# Side-chain swaps in a minibinder against a bacterial DUF5615 domain-containing protein

Target sequence: MEKIKLYIDEDLSDRIAVALRSKGFNVVSAHELDMRGKADKEQLAYATKHGRVLLPRNVKHFVILQREYYEKGMSHNGIVVTDYLPLKELSRRITNFLNVRQRDEIKNSLDWLQNYK

Starting binder sequence: QRKLTREEAKEELRRFIRENLKDLPPEDIEALLKAVDDPPDGAVLALTAAERRGVDTRRLKELIKAYFRQ

Backbone model:
Amino acid sequence: MEKIKLYIDEDLSDRIAVALRSKGFNVVSAHELDMRGKADKEQLAYATKHGRVLLPRNVKHFVILQREYYEKGMSHNGIVVTDYLPLKELSRRITNFLNVRQRDEIKNSLDWLQNYK
Amino acid sequence: QRKLTREEAKEELRRFIRENLKDLPPEDIEALLKAVDDPPDGAVLALTAAERRGVDTRRLKELIKAYFRQ
């Protein structure tokens, strides 16, 4: 069973990554890897290169990018998008997502963090 | 102003690990030293170890950026 490795977009606080690591999850943020300011396509390519699910906040852009990947036969390790959420709720839903999903279940898919309330 | 080279950052990372995380079992220290060459996984291991020990991670994050970006 392959556990999810998570890559959090720069639009989310890196304090989320700290909190999730304290719970034993494999999480790193764009802030921590000097990936701030990179385009959404670059962020997804980076996450994919390193075997990670991407958690971004820019839902509209990633829905478009997911469609582009599908049409071009390109692969990624999964995208889970979120709207704005308070820090506590965001942490709770990410924890639920990481506990419920395995790496193989989200490959090439786009899911919504609201599904994990 | 002056950015560390990759080799300078690698050596500083090894020094940080030896000085601040030496309580780890030898196996975990070896895993951290190997993971230095594997950017996101190495960053997760080093940050987790430092955070669990209450070590100030500001310098570690600077070294991670200097080394893993390349």
């Amino acid at each position: 069973m392959e556990k999810i490795k998570l890559y959090i977009d720069e639009d989310l606080s890196d304090r989320i990554a700290v909190a999730l690591r304290s719970k034993g999850f494999n999480v790193v943020s764009a802030h921590e890897l000097d990936m701030r300011g990179k385009a959404d396509k670059e962020q997804l390519a980076y996450a994919t290169k390193h075997g990670r699910v991407l958690l971004p906040r820019n839902v509209k852009h990633f829905v478009i990018l997911q469609r582009e990947y599908y049409e071009k036969g390109m692969s990624h390790n999964g995208i889970v998008v979120t709207d704005y959420l308070p820090l506590k709720e965001l942490s709770r839903r990410i924890t639920n997502f990481l506990n419920v999903r395995q790496r193989d279940e989200i490959k090439n898919s786009l899911d919504w963090l609201q599904n994990y309330k | 102003q002056r950015k560390l080279t990759r080799e300078e950052a690698k050596e500083e990372l090894r020094r940080f690990i030896r000085e601040n995380l030496k309580d780890l079992p030898p196996e975990d220290i070896e895993a951290l030293l190997k993971a230095v060459d594997d950017p996101p996984d190495g960053a997760v291991l080093a940050l987790t170890a430092a955070e669990r020990r209450g070590v100030d991670t500001r310098r570690l994050k600077e070294l991670i950026k200097a080394y893993f970006r390349q």

Every structure and binding outcome here came from prediction, and nothing was measured.

## Proline 40 to phenylalanine, aspartate 41 to glutamate

Swapping proline 40 to phenylalanine and aspartate 41 to glutamate appeared detrimental to predicted binding. In the binder's third helix, Pro40 had rested against target Leu33, Tyr46, His50 and Arg52, while Asp41 formed salt bridges with target Lys5 and Arg52. The variant could not be placed reliably, and neither swap could be blamed alone. The starting binder remained the parent sequence, the best so far and the basis for the next design.

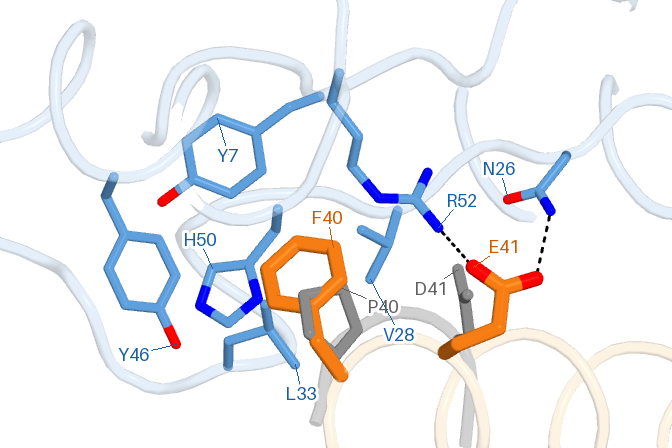
Proline 40 to phenylalanine and aspartate 41 to glutamate, with old side chains gray, new ones orange and target residues, including Leu33, Tyr46 and Arg52, blue. Each close-up shows one of several predicted models, with close polar atoms joined by dashes; only those that persist from model to model count as bonds in the text.

## Aspartate 41 to glutamate, tyrosine 67 to phenylalanine

When aspartate 41 to glutamate and tyrosine 67 to phenylalanine entered the parent sequence, predicted binding weakened. The longer Glu41 kept both salt bridges, packed against target Lys5 and hydrogen-bonded to target Asn26. Binder position 67 made no steady contact before or after. The binder shifted, gaining packing on target Arg21 and Ser22, but its Pro40 lost target Tyr46, His50 and Arg52, and its Lys61 approached the like-charged Arg21. That shift may explain the decline, and neither swap was kept.

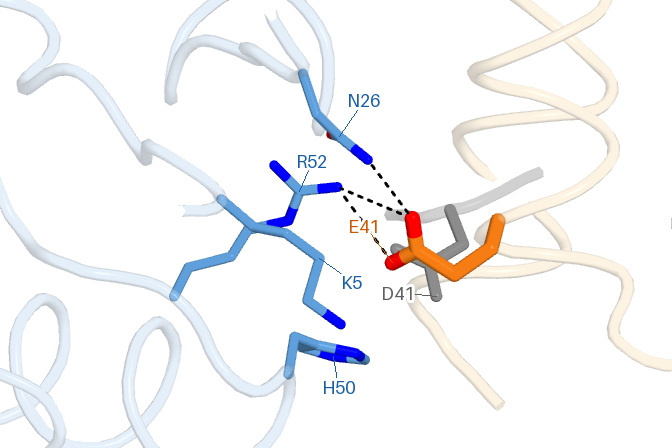
Aspartate 41 to glutamate beside target Lys5, Asn26 and Arg52.

## Glutamate 51 to tryptophan, arginine 69 to asparagine

Given glutamate 51 to tryptophan and arginine 69 to asparagine, the model expected greatly diminished binding. Binder Glu51 had touched target Val18 and paired with target Arg21, while binder Arg69 paired with target Asp34. Removing both charges plausibly cost both salt bridges, though the discarded design gave no trustworthy pose.

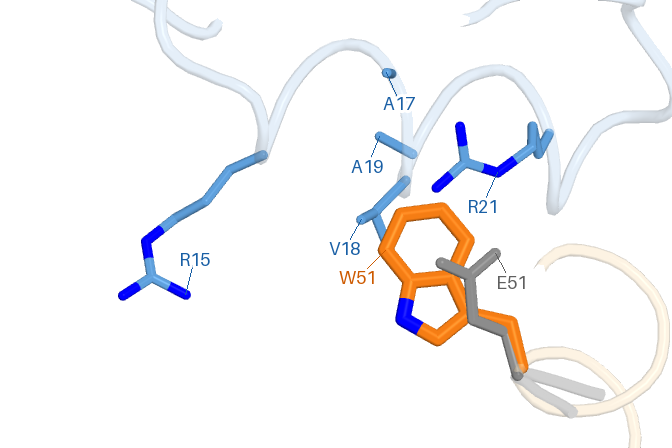
Glutamate 51 to tryptophan, overlaid on the parent pose near target Val18 and Arg21.

## Glutamate 51 to alanine

According to the prediction, the glutamate 51 to alanine variant bound far worse than the parent sequence. Its placement was uncertain, but this single swap isolated Glu51. Attraction to target Arg21 and packing on Val18 probably outweighed any repulsion from the target's nearby Glu32, so glutamate stayed.

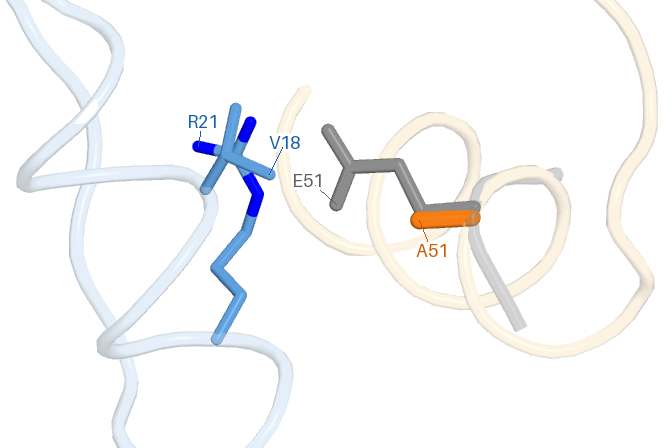
Glutamate 51 to alanine, overlaid on the parent pose near target Val18 and Arg21.

## Proline 39 to leucine, lysine 65 to asparagine

Per the model, proline 39 to leucine with lysine 65 to asparagine probably lowered affinity sharply. The binder's loop residue Pro39 had only grazed target Leu33 and Tyr46, while Lys65, in its fourth helix, lay against target Asp34. A looser loop or a shorter, uncharged side chain could have been responsible, but the rejected design had no dependable pose.

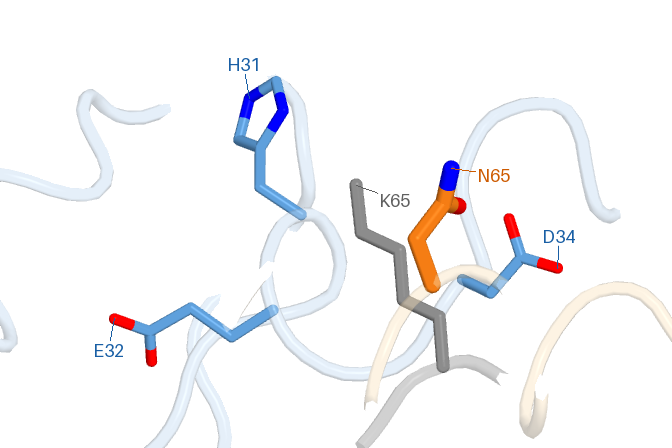
Lysine 65 to asparagine, overlaid on the parent pose near target His31, Glu32 and Asp34.

## Proline 40 to glutamine, threonine 48 to tyrosine

Proline 40 to glutamine with threonine 48 to tyrosine appeared highly detrimental to predicted binding, and was dropped. No clear pose emerged. Polar glutamine may have suited target Leu33 and Tyr46 poorly, or tyrosine may have crowded target Arg21, which binder Thr48 had merely brushed.

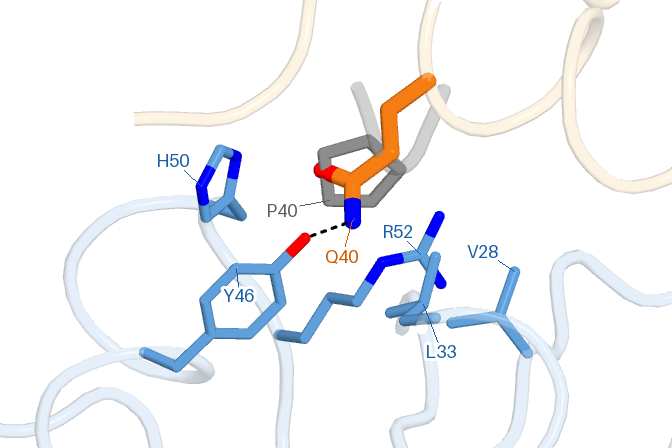
Proline 40 to glutamine beside target Leu33, Tyr46 and His50.

## Proline 40 to alanine, leucine 47 to glycine

When proline 40 to alanine and leucine 47 to glycine were introduced, modelled binding weakened greatly and the pose became uncertain. Both swaps removed nonpolar surface, including the binder leucine that had leaned on target Arg21. Glycine also tends to destabilize helices. The parent sequence stood.

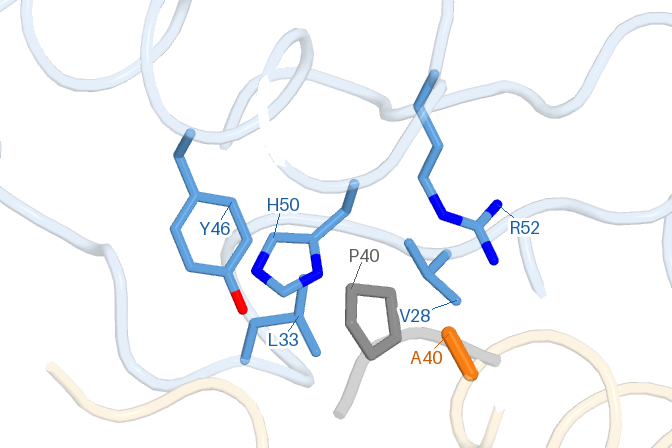
Proline 40 to alanine beside target Leu33, Tyr46 and His50.

## Leucine 47 to alanine, isoleucine 64 to threonine

Given leucine 47 to alanine and isoleucine 64 to threonine, the model expected much poorer binding. Alanine probably could not match leucine's reach toward target Arg21. Binder Ile64 had only skimmed target Glu32 and Leu33, but might have supported the fold. The design lacked a reliable pose and was set aside.

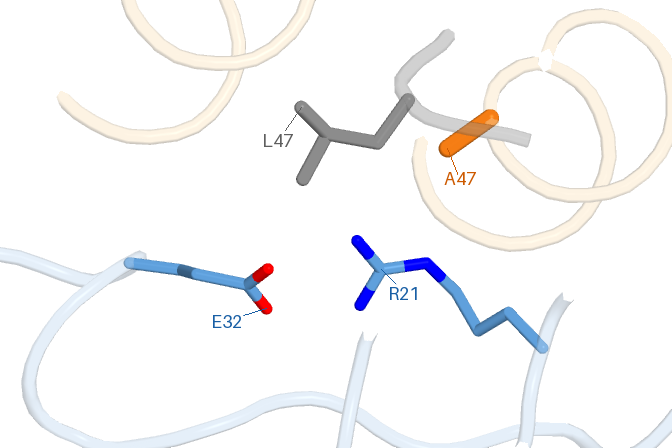
Leucine 47 to alanine beside target Arg21 and Glu32.

## Valine 44 to methionine, arginine 69 to tyrosine

The variant with valine 44 to methionine and arginine 69 to tyrosine was predicted to bind far worse than the parent sequence, and was discarded. Binder Val44 had sat on the target's strand residues Asn26 and Val28. Methionine may have been too long there, and tyrosine lacked the charge to pair with target Asp34, but no convincing pose separated these explanations.

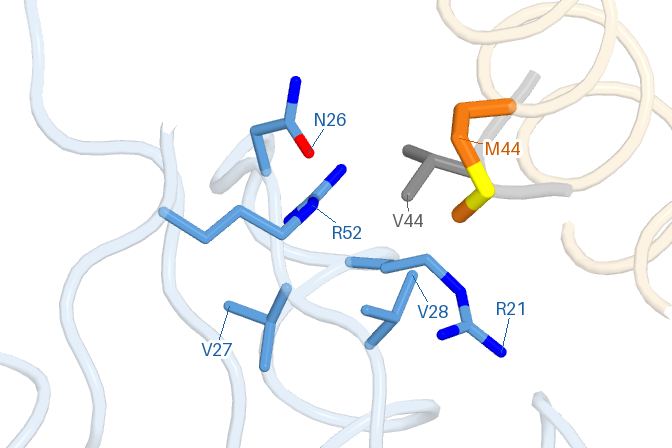
Valine 44 to methionine beside target Asn26 and Val28.

## Leucine 47 to proline

Per the model, leucine 47 to proline probably lowered affinity greatly, so leucine stayed. The binder's placement was unresolved. Proline lacks the backbone hydrogen bond donor that a helix uses, so it may have distorted the third helix besides removing leucine's contact with target Arg21.

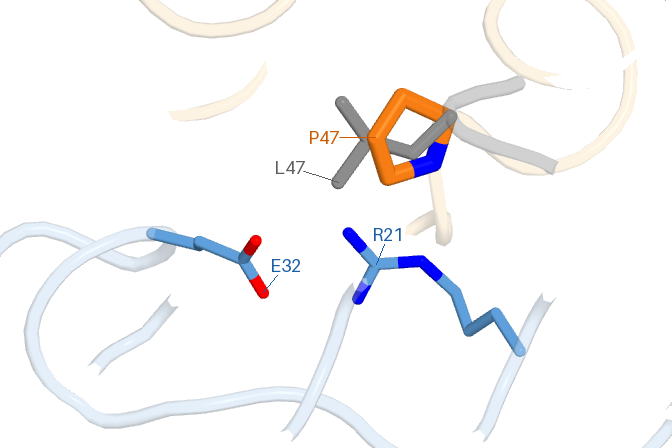
Leucine 47 to proline, overlaid on the parent pose near target Arg21 and Glu32.

## Valine 44 to isoleucine, threonine 48 to glutamine

Valine 44 to isoleucine with threonine 48 to glutamine appeared detrimental to predicted binding, and was not kept. Both side chains grew, one at the contact with target Asn26 and Val28, the other near target Arg21. Crowding was possible, but the pose was too uncertain to tell.

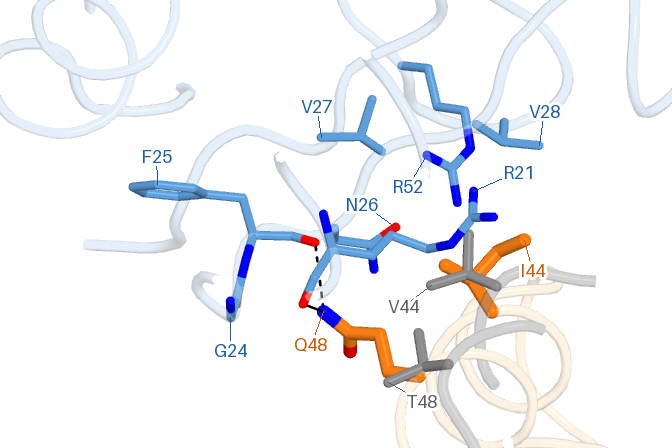
Valine 44 to isoleucine and threonine 48 to glutamine beside target Arg21, Asn26 and Val28.

## Glutamate 51 to leucine, lysine 65 to methionine

When glutamate 51 to leucine and lysine 65 to methionine were introduced, predicted binding fell steeply. This rejected design, which had no settled pose, kept similar bulk but removed the charges facing target Arg21 and Asp34. Nonpolar bulk alone seemed insufficient.

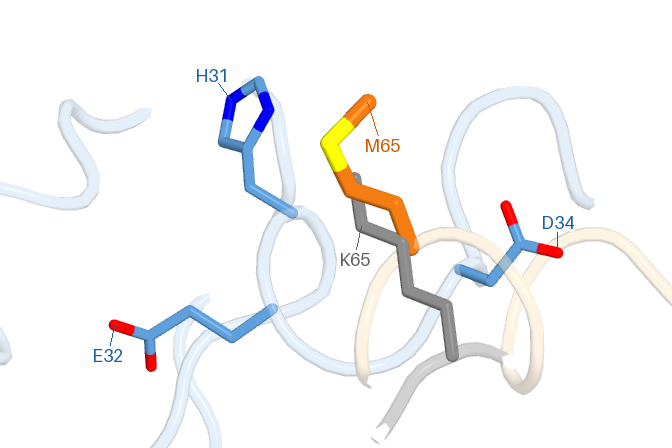
Lysine 65 to methionine, overlaid on the parent pose near target Glu32 and Asp34.

## Glutamate 51 to tyrosine, arginine 69 to histidine

Given glutamate 51 to tyrosine and arginine 69 to histidine, the model expected much weaker binding and could not place the binder with confidence. These largely neutral rings were unlikely to replace the salt bridges to target Arg21 and Asp34. Neither was retained.

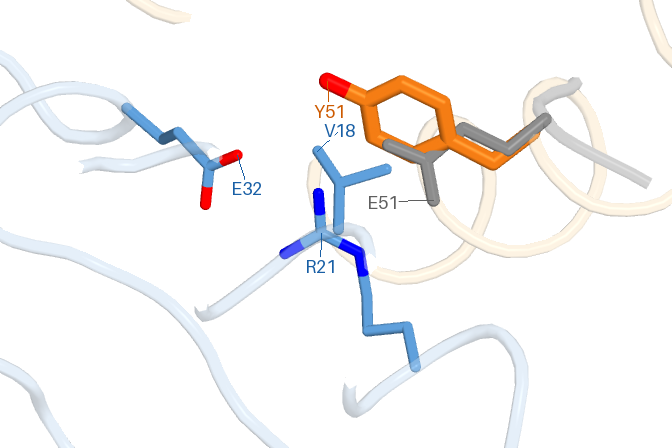
Glutamate 51 to tyrosine, overlaid on the parent pose near target Val18, Arg21 and Glu32.

## Glutamate 51 to serine, lysine 65 to phenylalanine

According to the prediction, the design with glutamate 51 to serine and lysine 65 to phenylalanine bound far worse than the parent sequence. It gave no credible pose and was dropped. Like the other replacements for Glu51, serine offered target Arg21 no opposite charge, and phenylalanine probably suited the target's acidic Asp34 poorly.

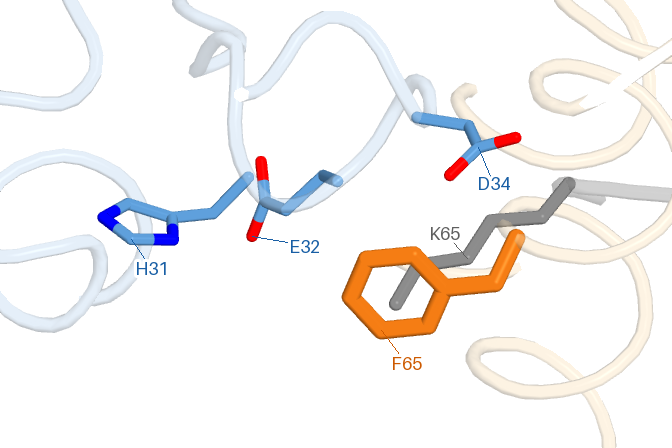
Lysine 65 to phenylalanine, overlaid on the parent pose near target Glu32 and Asp34.

## Aspartate 41 to glutamate, tyrosine 67 to arginine

Per the model, aspartate 41 to glutamate with tyrosine 67 to arginine probably boosted affinity, and this design became the parent sequence. Glu41 again bridged to target Lys5 and Arg52, packed against Lys5 and hydrogen-bonded to Asn26. Binder Pro39 gained a backbone hydrogen bond with target His50, and binder Lys65 moved from target Asp34 to Glu32 and Leu33. The binder's Pro40 and Arg69 lost target Tyr46 and Asp34, respectively.

Glu41 had fared worse alongside Phe67, so position 67 evidently mattered. Arg67 made no steady target contact, however, leaving its effect unexplained.

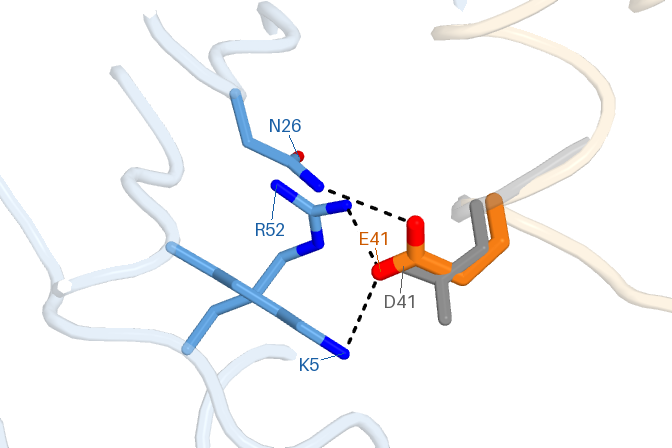
Aspartate 41 to glutamate beside target Lys5, Asn26 and Arg52.

## Lysine 61 to arginine

Lysine 61 to arginine appeared beneficial to predicted binding and was carried forward. In the binder's fourth helix, lysine had paired with target Asp14. Arginine paired instead with target Glu32, despite lying near the target's positive Arg21. Binder Lys65 and Arg69 regained target Asp34, while binder Leu47, Lys65 and Gln70 lost contacts with target Glu32, Leu33 and Asp34, respectively. Since the charge was unchanged, arginine's reach and broader charged tip probably explained the gain.

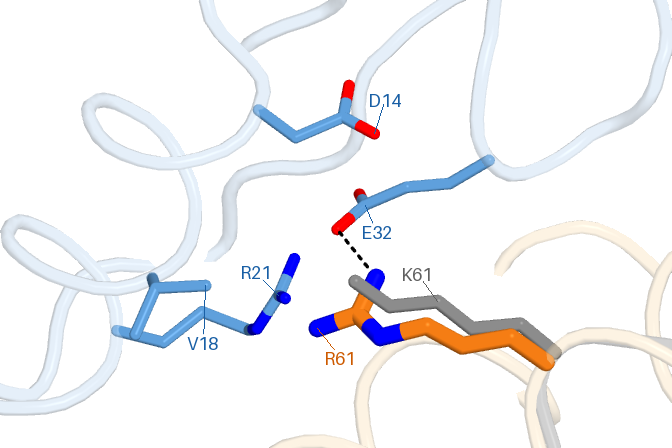
Lysine 61 to arginine beside target Asp14, Arg21 and Glu32.

## Arginine 61 to asparagine, arginine 69 to histidine

When arginine 61 to asparagine and arginine 69 to histidine were introduced, computed binding weakened greatly, and the parent sequence stood. No reliable pose remained, but losing the salt bridges to target Glu32 and Asp34 was a likely cause.

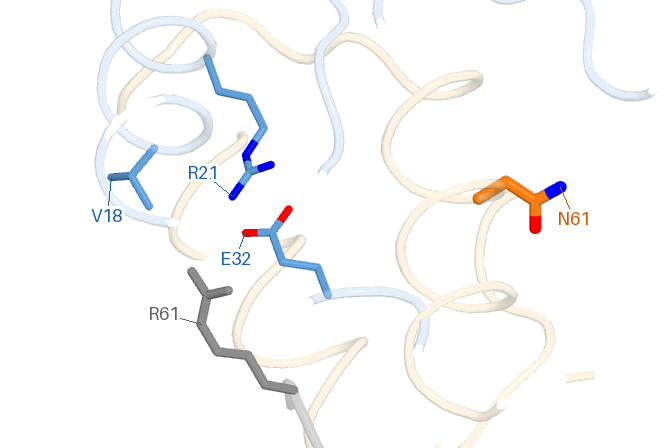
Arginine 61 to asparagine, overlaid on the parent pose near target Arg21 and Glu32.

## Proline 40 to valine, phenylalanine 68 to asparagine

Given proline 40 to valine and phenylalanine 68 to asparagine, the model expected improved binding, and both were kept. Val40 retained proline's contacts with target Leu33, His50 and Arg52, and traded Val28 for Tyr46. Where Phe68 had scarcely reached target Leu33, Asn68 hydrogen-bonded to its backbone. Binder Lys65 gained target His31, although Pro39 lost its hydrogen bond with target His50 and Gln70 left target Met35 and Tyr46. The gain could have come from valine's compact fit, the new hydrogen bond, or both.

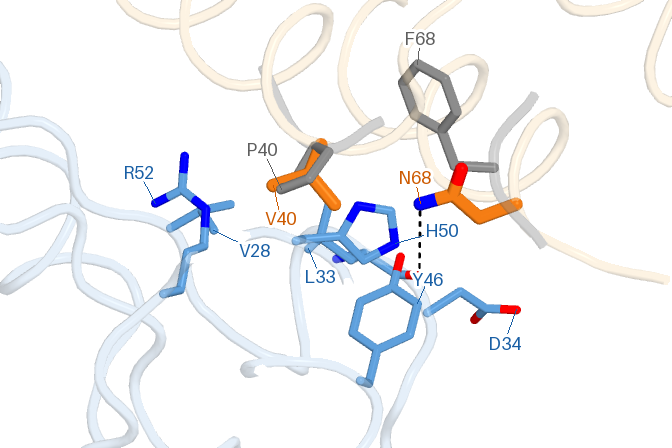
Proline 40 to valine and phenylalanine 68 to asparagine beside target Leu33, Tyr46, His50 and Arg52.

## The resulting binder

The best design combined proline 40 to valine, aspartate 41 to glutamate, lysine 61 to arginine, tyrosine 67 to arginine and phenylalanine 68 to asparagine. It was predicted to bind far better than the start, with a confidently modelled interface.

Final sequence: QRKLTREEAKEELRRFIRENLKDLPPEDIEALLKAVDDPVEGAVLALTAAERRGVDTRRLRELIKARNRQ

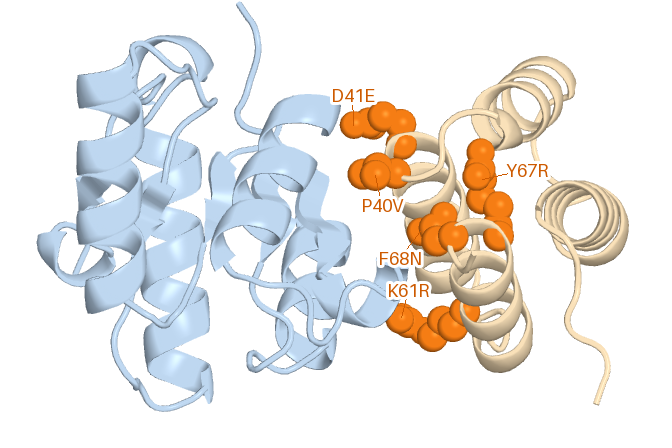
The final complex, with the target pale blue, the binder pale orange and side chains that differ from the start as orange spheres.

## What this target wants from a binder

Along the binder's third helix, the predictions favored nonpolar packing flanked by acids: compact Val40 against target Leu33, Tyr46, His50 and Arg52, Val44 on target Asn26 and Val28, and Leu47 on target Arg21. Binder Glu41 paired with target Lys5 and Arg52, and binder Glu51 with target Arg21.

Toward the binder's C-terminus, they favored positive Arg61, Lys65 and Arg69 facing the target's acidic Glu32 and Asp34, with polar Asn68 meeting the backbone of target Leu33. Binder Arg67 was preferred over phenylalanine for reasons the contacts did not reveal.

The predictions disfavored neutralizing Glu51 or those positive contacts, shrinking Leu47 or making it proline, enlarging Val44 or Thr48, and placing phenylalanine, glutamine or alanine at position 40. Only positions 47, 51 and 61 were tested by single swaps, so the other preferences are less certain.